Side-chain substitutions in a minibinder against muscle fatty acid-binding protein

A loop phenylalanine was the most distinctive residue of this site on muscle fatty acid-binding protein, an intracellular carrier of fatty acids. Its loop and a neighbouring helix formed the surface facing a 76-residue minibinder.

Target sequence: MEFVGKKYKMTSSENFDEFMKTIGVGLITRKAANAVTPTVELRKDGDEYNLVTSSTFKTTEMKFKPGEEFEEDRADGAKVKSVCTFEGNTLKQVQKAPDGLEVTYVREFGPEEMKAVMTAKDVTCTRVYKVQ

Starting binder sequence: MKKVTAAFEYALSFSPERMNESEAVKMYKQLDKYVYNHPEVSDRESDLFAYYFVQVIKFIRENGTITHDDFRRMLQ

Structure prediction before any mutation:
């Protein structure tokens, strides 16, 4: 767990606008989200993890225990249920909305970068973050 | 700024006088609906809406809440 506590700042983003559009994020919110460069940090407190995403626009916290379902707000404001699991240094997350839409996030934490691949329907977004 | 002000007044009509962060996000969802239904809103106007979204969130984080009057002063 050498990646716990490391701060990763985004350096590239591919197809994020289309991903957000696919999950129902409105134009104004997409413009605001596209204009910022977030930093991601995974924190651990006992058996609970907290994925903190922060920028000048927004700071969000996702608290979870591996394998346990939890409720969170999706970026468009919808209530969704999520499960997070670890496979080595990869954090996998599946969000399920009541309307049947599934969103997946695969976050691979490395010593110098973290790569996030997020998928909804046929749309895949890739964001790369570098250790600060 | 007058067109931006009118769109914001529309969105504010769906929000309480004093808003926390969650309520401000709901107000911006109404603004997103407005823009979706009004194709005459220019790209520049949409950029201004996004800019003020960031400023509103920053204000709330510094002050706890934002009122309609705080917001209107921000637009001046």
């Amino acid at each position: 767990m050498e990646f716990v506590g490391k701060k990763y700042k985004m350096t590239s983003s591919e197809n994020f606008d289309e991903f957000m559009k696919t999950i129902g994020v409105g134009l104004i919110t997409r413009k605001a989200a596209n204009a910022v460069t977030p930093t991601v940090e995974l924190r651990k407190d006992g058996d609970e993890y907290n994925l903190v995403t922060s920028s000048t626009f927004k700071t969000t916290e996702m608290k979870f225990k591996p394998g346990e379902e939890f409720e969170e707000d999706r970026a468009d404001g919808a209530k969704v249920k999520s499960v997070c699991t670890f496979e080595g240094n990869t954090l996998k997350q599946v969000q399920k909305a009541p309307d049947g839409l599934e969103v997946t996030y695969v976050r691979e934490f490395g010593p110098e970068e973290m790569k996030a691949v997020m998928t909804a329907k046929d749309v895949t977004c890739t964001r790369v973050y570098k250790v600060q | 700024m007058k067109k931006v002000t009118a769109a914001f007044e529309y969105a504010l009509s769906f929000s309480p006088e004093r808003m926390n962060e969650s309520e401000a996000v709901k107000m911006y969802k109404q603004l997103d609906k407005y823009v979706y239904n009004h194709p005459e809103v220019s790209d520049r106007e949409s950029d201004l809406f996004a800019y003020y979204f960031v400023q509103v969130i920053k204000f709330i984080r510094e002050n706890g809440t934002i009122t309609h009057d705080d917001f209107r002063r921000m637009l001046q």

At the start, binder helix 2 lay against the beginning of the target helix, around I28, while binder helix 3 ran from target K31 to the phenylalanine, F57. All structures and binding changes were computed predictions, not measurements. Each design was made from, and compared with, the best one so far, called the reference. Substitutions always name binder residues.

(1) Y28->L replaced a helix 2 tyrosine that rested against target I28. The change was expected to help, and this design became the reference. Leucine reached target I28, T29 and F57, and binder L31 also came into contact with I28. A compact nonpolar side chain probably fitted better between the target's helix and loop.

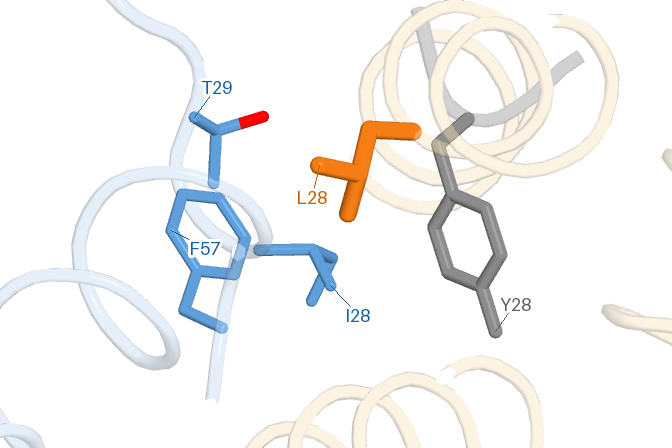
Y28->L, with the old side chain in gray, the new one in orange and target I28, T29 and F57 in blue. Throughout, dashed lines are the polar contacts of just the one model drawn; the text follows the consensus of the predictions, so the two can differ.

(2) D32->E lengthened a helix 2 aspartate that touched target G26 and I28 and hydrogen-bonded to the backbone of L27, I28 and T29, as well as to the T29 side chain. This was expected to hurt greatly. The complex could not be modelled reliably. Aspartate probably capped the free backbone amides in the first turn of the target helix, a geometry that an extra methylene would upset despite the unchanged charge.

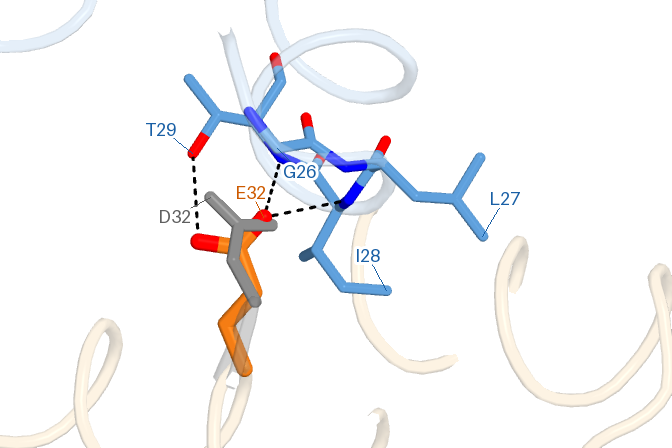
D32->E beside target G26, L27, I28 and T29.

(3) L31->F put an aromatic ring in place of a helix 2 leucine touching target I28. The substitution was expected to hurt. Phenylalanine still met I28, so the contacts did not explain the loss, though the rigid ring may have fitted less well.

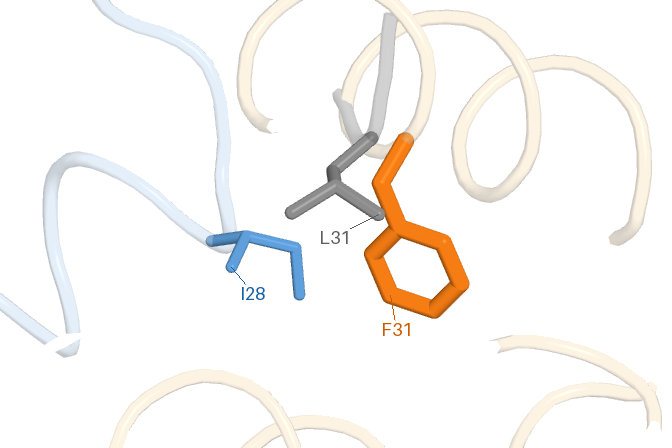
L31->F beside target I28.

(4) V35->I enlarged another helix 2 neighbour of target I28. It was expected to hurt badly. Isoleucine kept that contact, binder S46 gained a hydrogen bond to target K31, and binder K58 met target T56, but binder L31 lost hold of I28. The added methyl group may have pushed a closely fitted interface out of position.

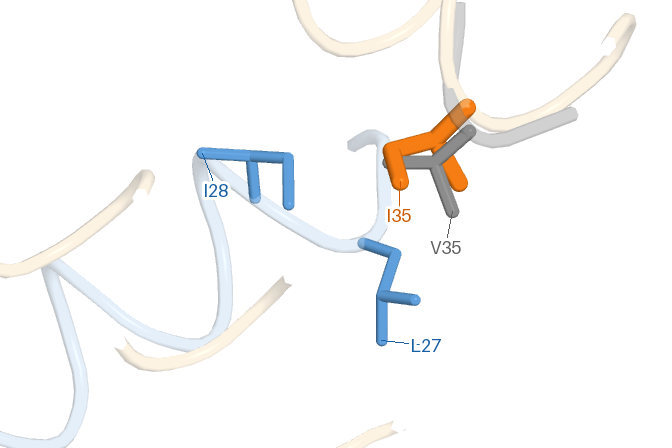
V35->I with target L27 and I28.

(5) R61->E reversed the charge of a helix 3 arginine that hydrogen-bonded to the backbone of target S55. The reversal was expected to hurt severely, and no dependable binding arrangement emerged. Glutamate cannot ordinarily donate a hydrogen bond to a backbone carbonyl, so it probably removed a tether to the target loop.

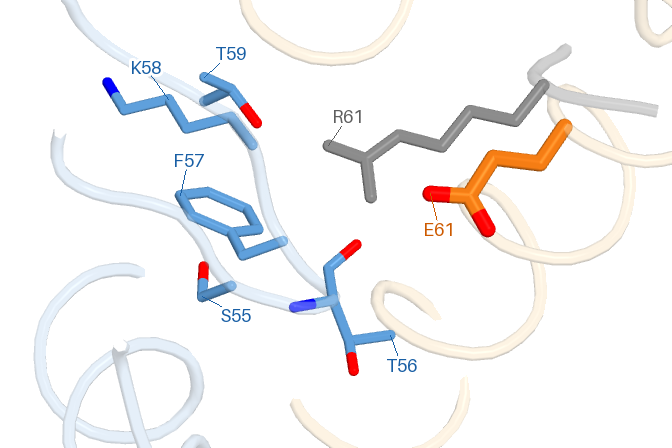
R61->E near target S55, T56, F57, K58 and T59.

(6) L28->Q placed a polar amide where leucine contacted target I28, T29 and F57. This was expected to hurt considerably. Glutamine touched and hydrogen-bonded to T29 but left I28 and F57. Binder L31 also lost target I28, while binder K58 gained target T56. The hydrogen bond apparently could not repay the lost nonpolar packing.

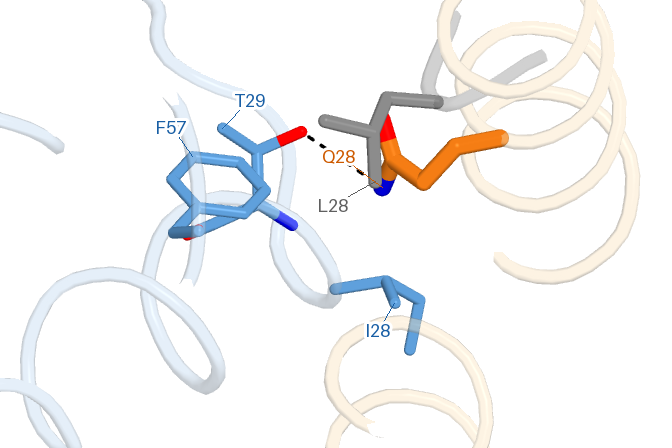
L28->Q with target I28, T29 and F57.

(7) D47->N neutralized a helix 3 aspartate that formed a salt bridge with target K31. Predicted binding was essentially unchanged, and the reference kept aspartate. Asparagine hydrogen-bonded to the same lysine. A neutral partner seemed sufficient here, perhaps because binder D43 also offered K31 a negative charge.

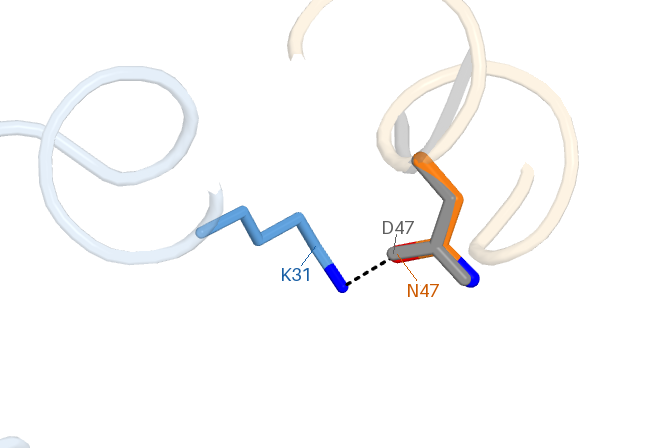
D47->N beside target K31.

(8) S46->F exchanged a helix 3 serine lying against target K31 for phenylalanine. The exchange was expected to hurt greatly. The binder's placement became uncertain, plausibly because the ring had no room so close to the target helix.

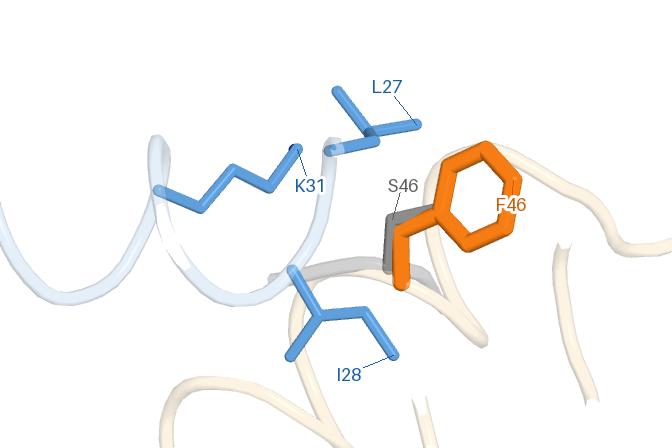
S46->F with target L27, I28 and K31.

(9) A50->D introduced a carboxylate where a helix 3 alanine sat against target K31 and A32. It was expected to hurt severely, and the prediction gave no trustworthy complex. Despite the nearby lysine, aspartate would probably have been crowded and cut off from water in a space suited to a methyl group.

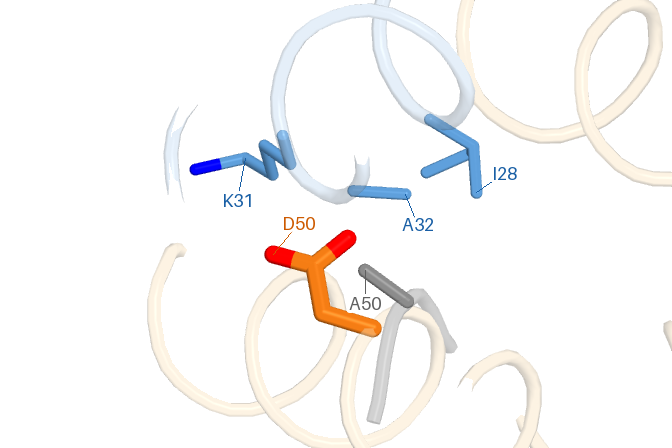
A50->D, laid onto the reference's pose, with target I28, K31 and A32.

(10) D32->I put a branched hydrocarbon in place of the aspartate bonded to the backbone of target L27, I28 and T29. This was expected to hurt badly. No reliable interface was obtained. Isoleucine's side chain accepts no hydrogen bonds, and so presumably left those target amides without a partner.

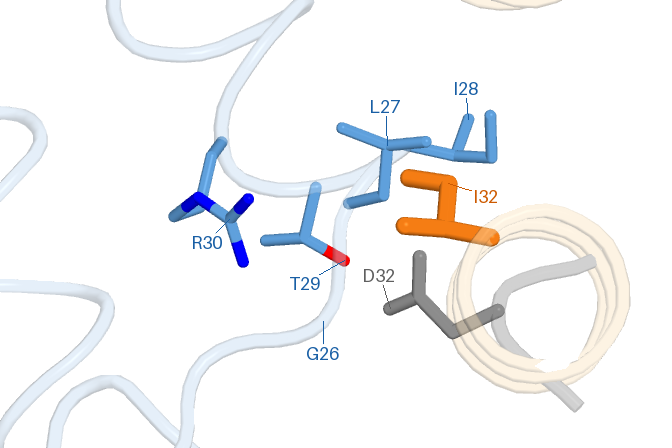
D32->I, superimposed on the reference's pose, with target G26, L27, I28, T29 and R30.

(11) F53->N replaced the helix 3 ring that lay against target F57 with a small amide. The replacement was expected to hurt greatly, and the binding mode was left unresolved. Asparagine was probably too short and polar to cover the target's aromatic ring.

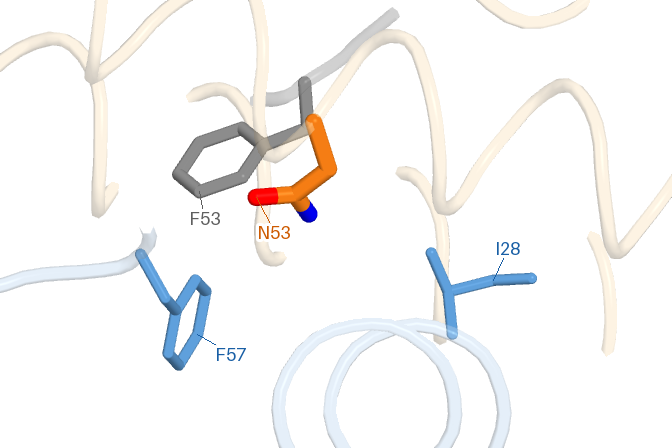
F53->N with target I28 and F57.

(12) D32->P substituted proline for the aspartate that hydrogen-bonded to the start of the target helix. Proline was expected to hurt severely, and the binder could not be placed with confidence. Besides removing the hydrogen bonds, it may have distorted binder helix 2. Together with glutamate and isoleucine, it suggested a need for both aspartate's chemistry and its length.

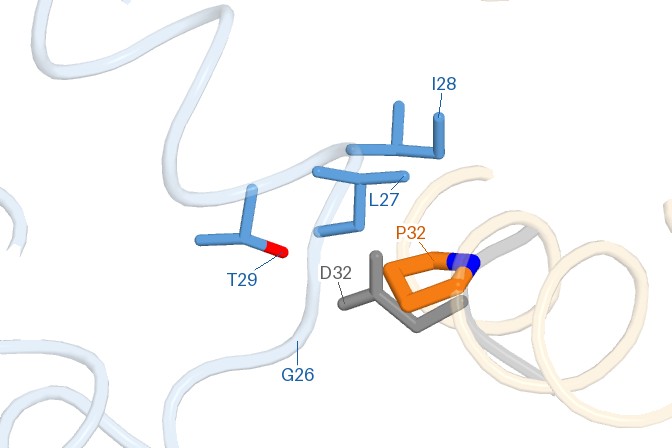
D32->P, laid onto the reference's pose, with target G26, L27, I28 and T29.

(13) L28->M exchanged the leucine contacting target I28, T29 and F57 for an unbranched nonpolar residue. This was expected to hurt. Methionine only grazed I28, suggesting that leucine's shape mattered as well as its hydrophobicity.

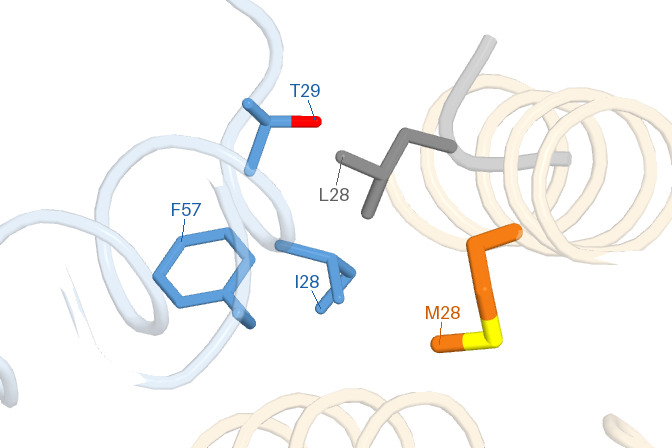
L28->M beside target I28, T29 and F57.

(14) L28->R brought a long, positive side chain to the same position among target I28, T29 and F57. It was expected to hurt considerably. Arginine hydrogen-bonded to T29 and touched T29 and F57, but lost I28. As with glutamine, a polar group seemed poorly suited to this largely nonpolar niche.

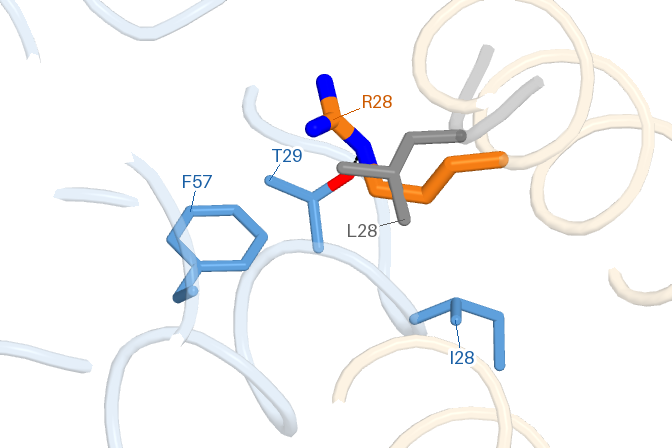
L28->R with target I28, T29 and F57.

(15) V25->Y enlarged a helix 2 valine that had no consistent contact with the target. The substitution was expected to help greatly, and it joined Y28->L in the new reference. Tyrosine hydrogen-bonded to the backbone of target F57 and leaned against target K58. Its length probably let it bridge a gap that valine could not, bringing both a ring and a hydroxyl to the loop.

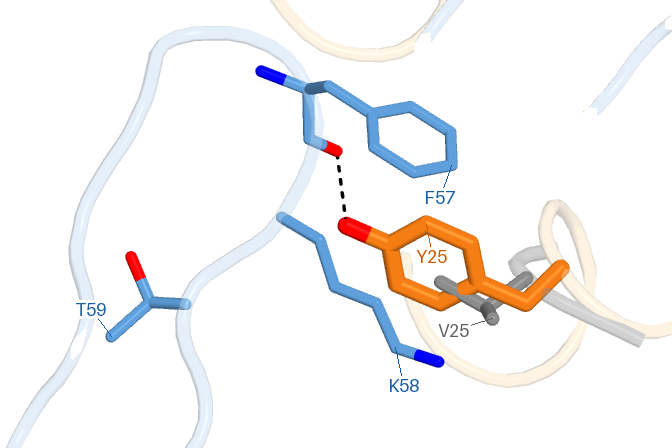
V25->Y near target F57, K58 and T59.

(16) V54->S put a small polar residue in place of a helix 3 valine that only brushed target A32 and T56. It was expected neither to help nor to hurt appreciably, and was not carried forward. Serine made no lasting target contact, and binder D47 lost its packing against target K31. Valine had apparently contributed little.

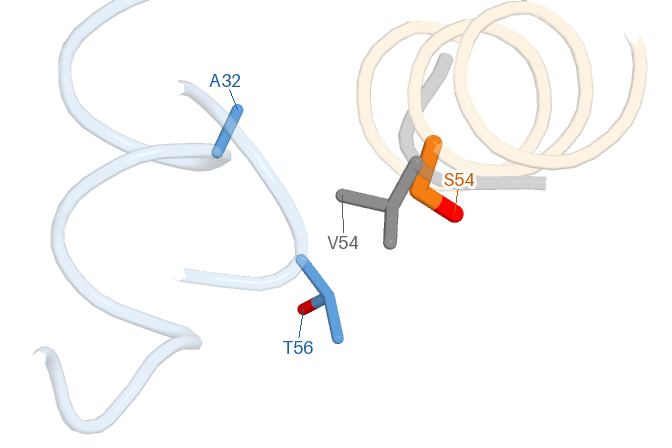
V54->S with target A32 and T56.

(17) V54->L extended the same valine, in light contact with target A32 and T56. The longer side chain was expected to help, and this design became the reference. Leucine settled against target A32, V36 and F57, probably filling a nonpolar space that both valine and serine left open.

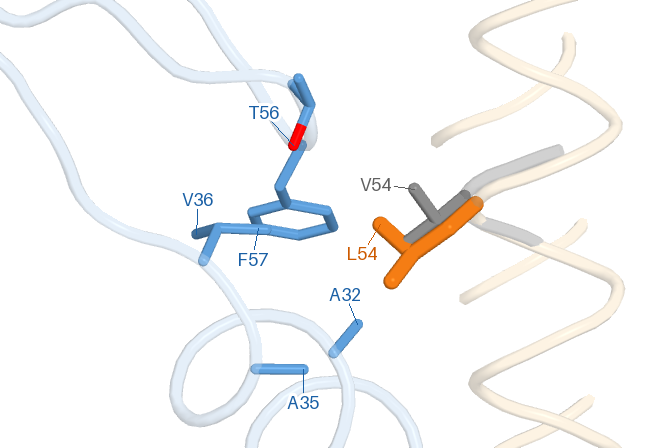
V54->L with target A32, A35, V36, T56 and F57.

(18) S46->A removed the hydroxyl from the serine next to target K31. Little change in binding was expected, and serine was retained. Alanine touched target L27 and K31. Set beside the phenylalanine design, this suggested that small size mattered more here than the hydroxyl.

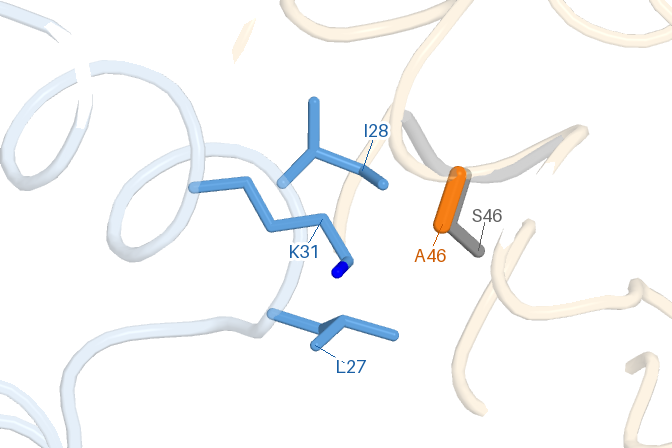
S46->A beside target L27, I28 and K31.

The best design overall was design 17, carrying V25->Y + Y28->L + V54->L. Its interface was modelled with confidence, and it was predicted to bind far better than the starting binder.

Final binder sequence: MKKVTAAFEYALSFSPERMNESEAYKMLKQLDKYVYNHPEVSDRESDLFAYYFLQVIKFIRENGTITHDDFRRMLQ

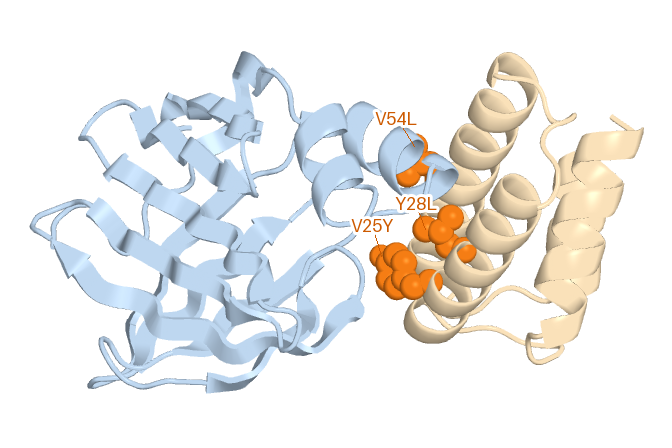
The final complex, with the target in pale blue, the binder in pale orange and the side chains that differ from the start as orange spheres.

Along the target helix, the predictions favored a precise fit. Binder position 32 called for aspartate, hydrogen-bonded to the backbone of target L27, I28 and T29. Binder L28, L31, V35 and F49 made a nonpolar surround for target I28, with leucine the best residue tried at 28. Small side chains suited binder positions 46 and 50, and binder D43 and D47 paired with target K31, although asparagine served about as well at 47.

At the target loop, the predictions favored enclosing F57 with binder Y25, L28, F53 and L54, and holding the loop's backbone through hydrogen bonds from binder Y25 and R61. They argued against replacing binder D32, even with glutamate, against added bulk at binder positions 31, 35 and 46, against polar or charged side chains at 28 and 53, and against acidic ones at 50 and 61.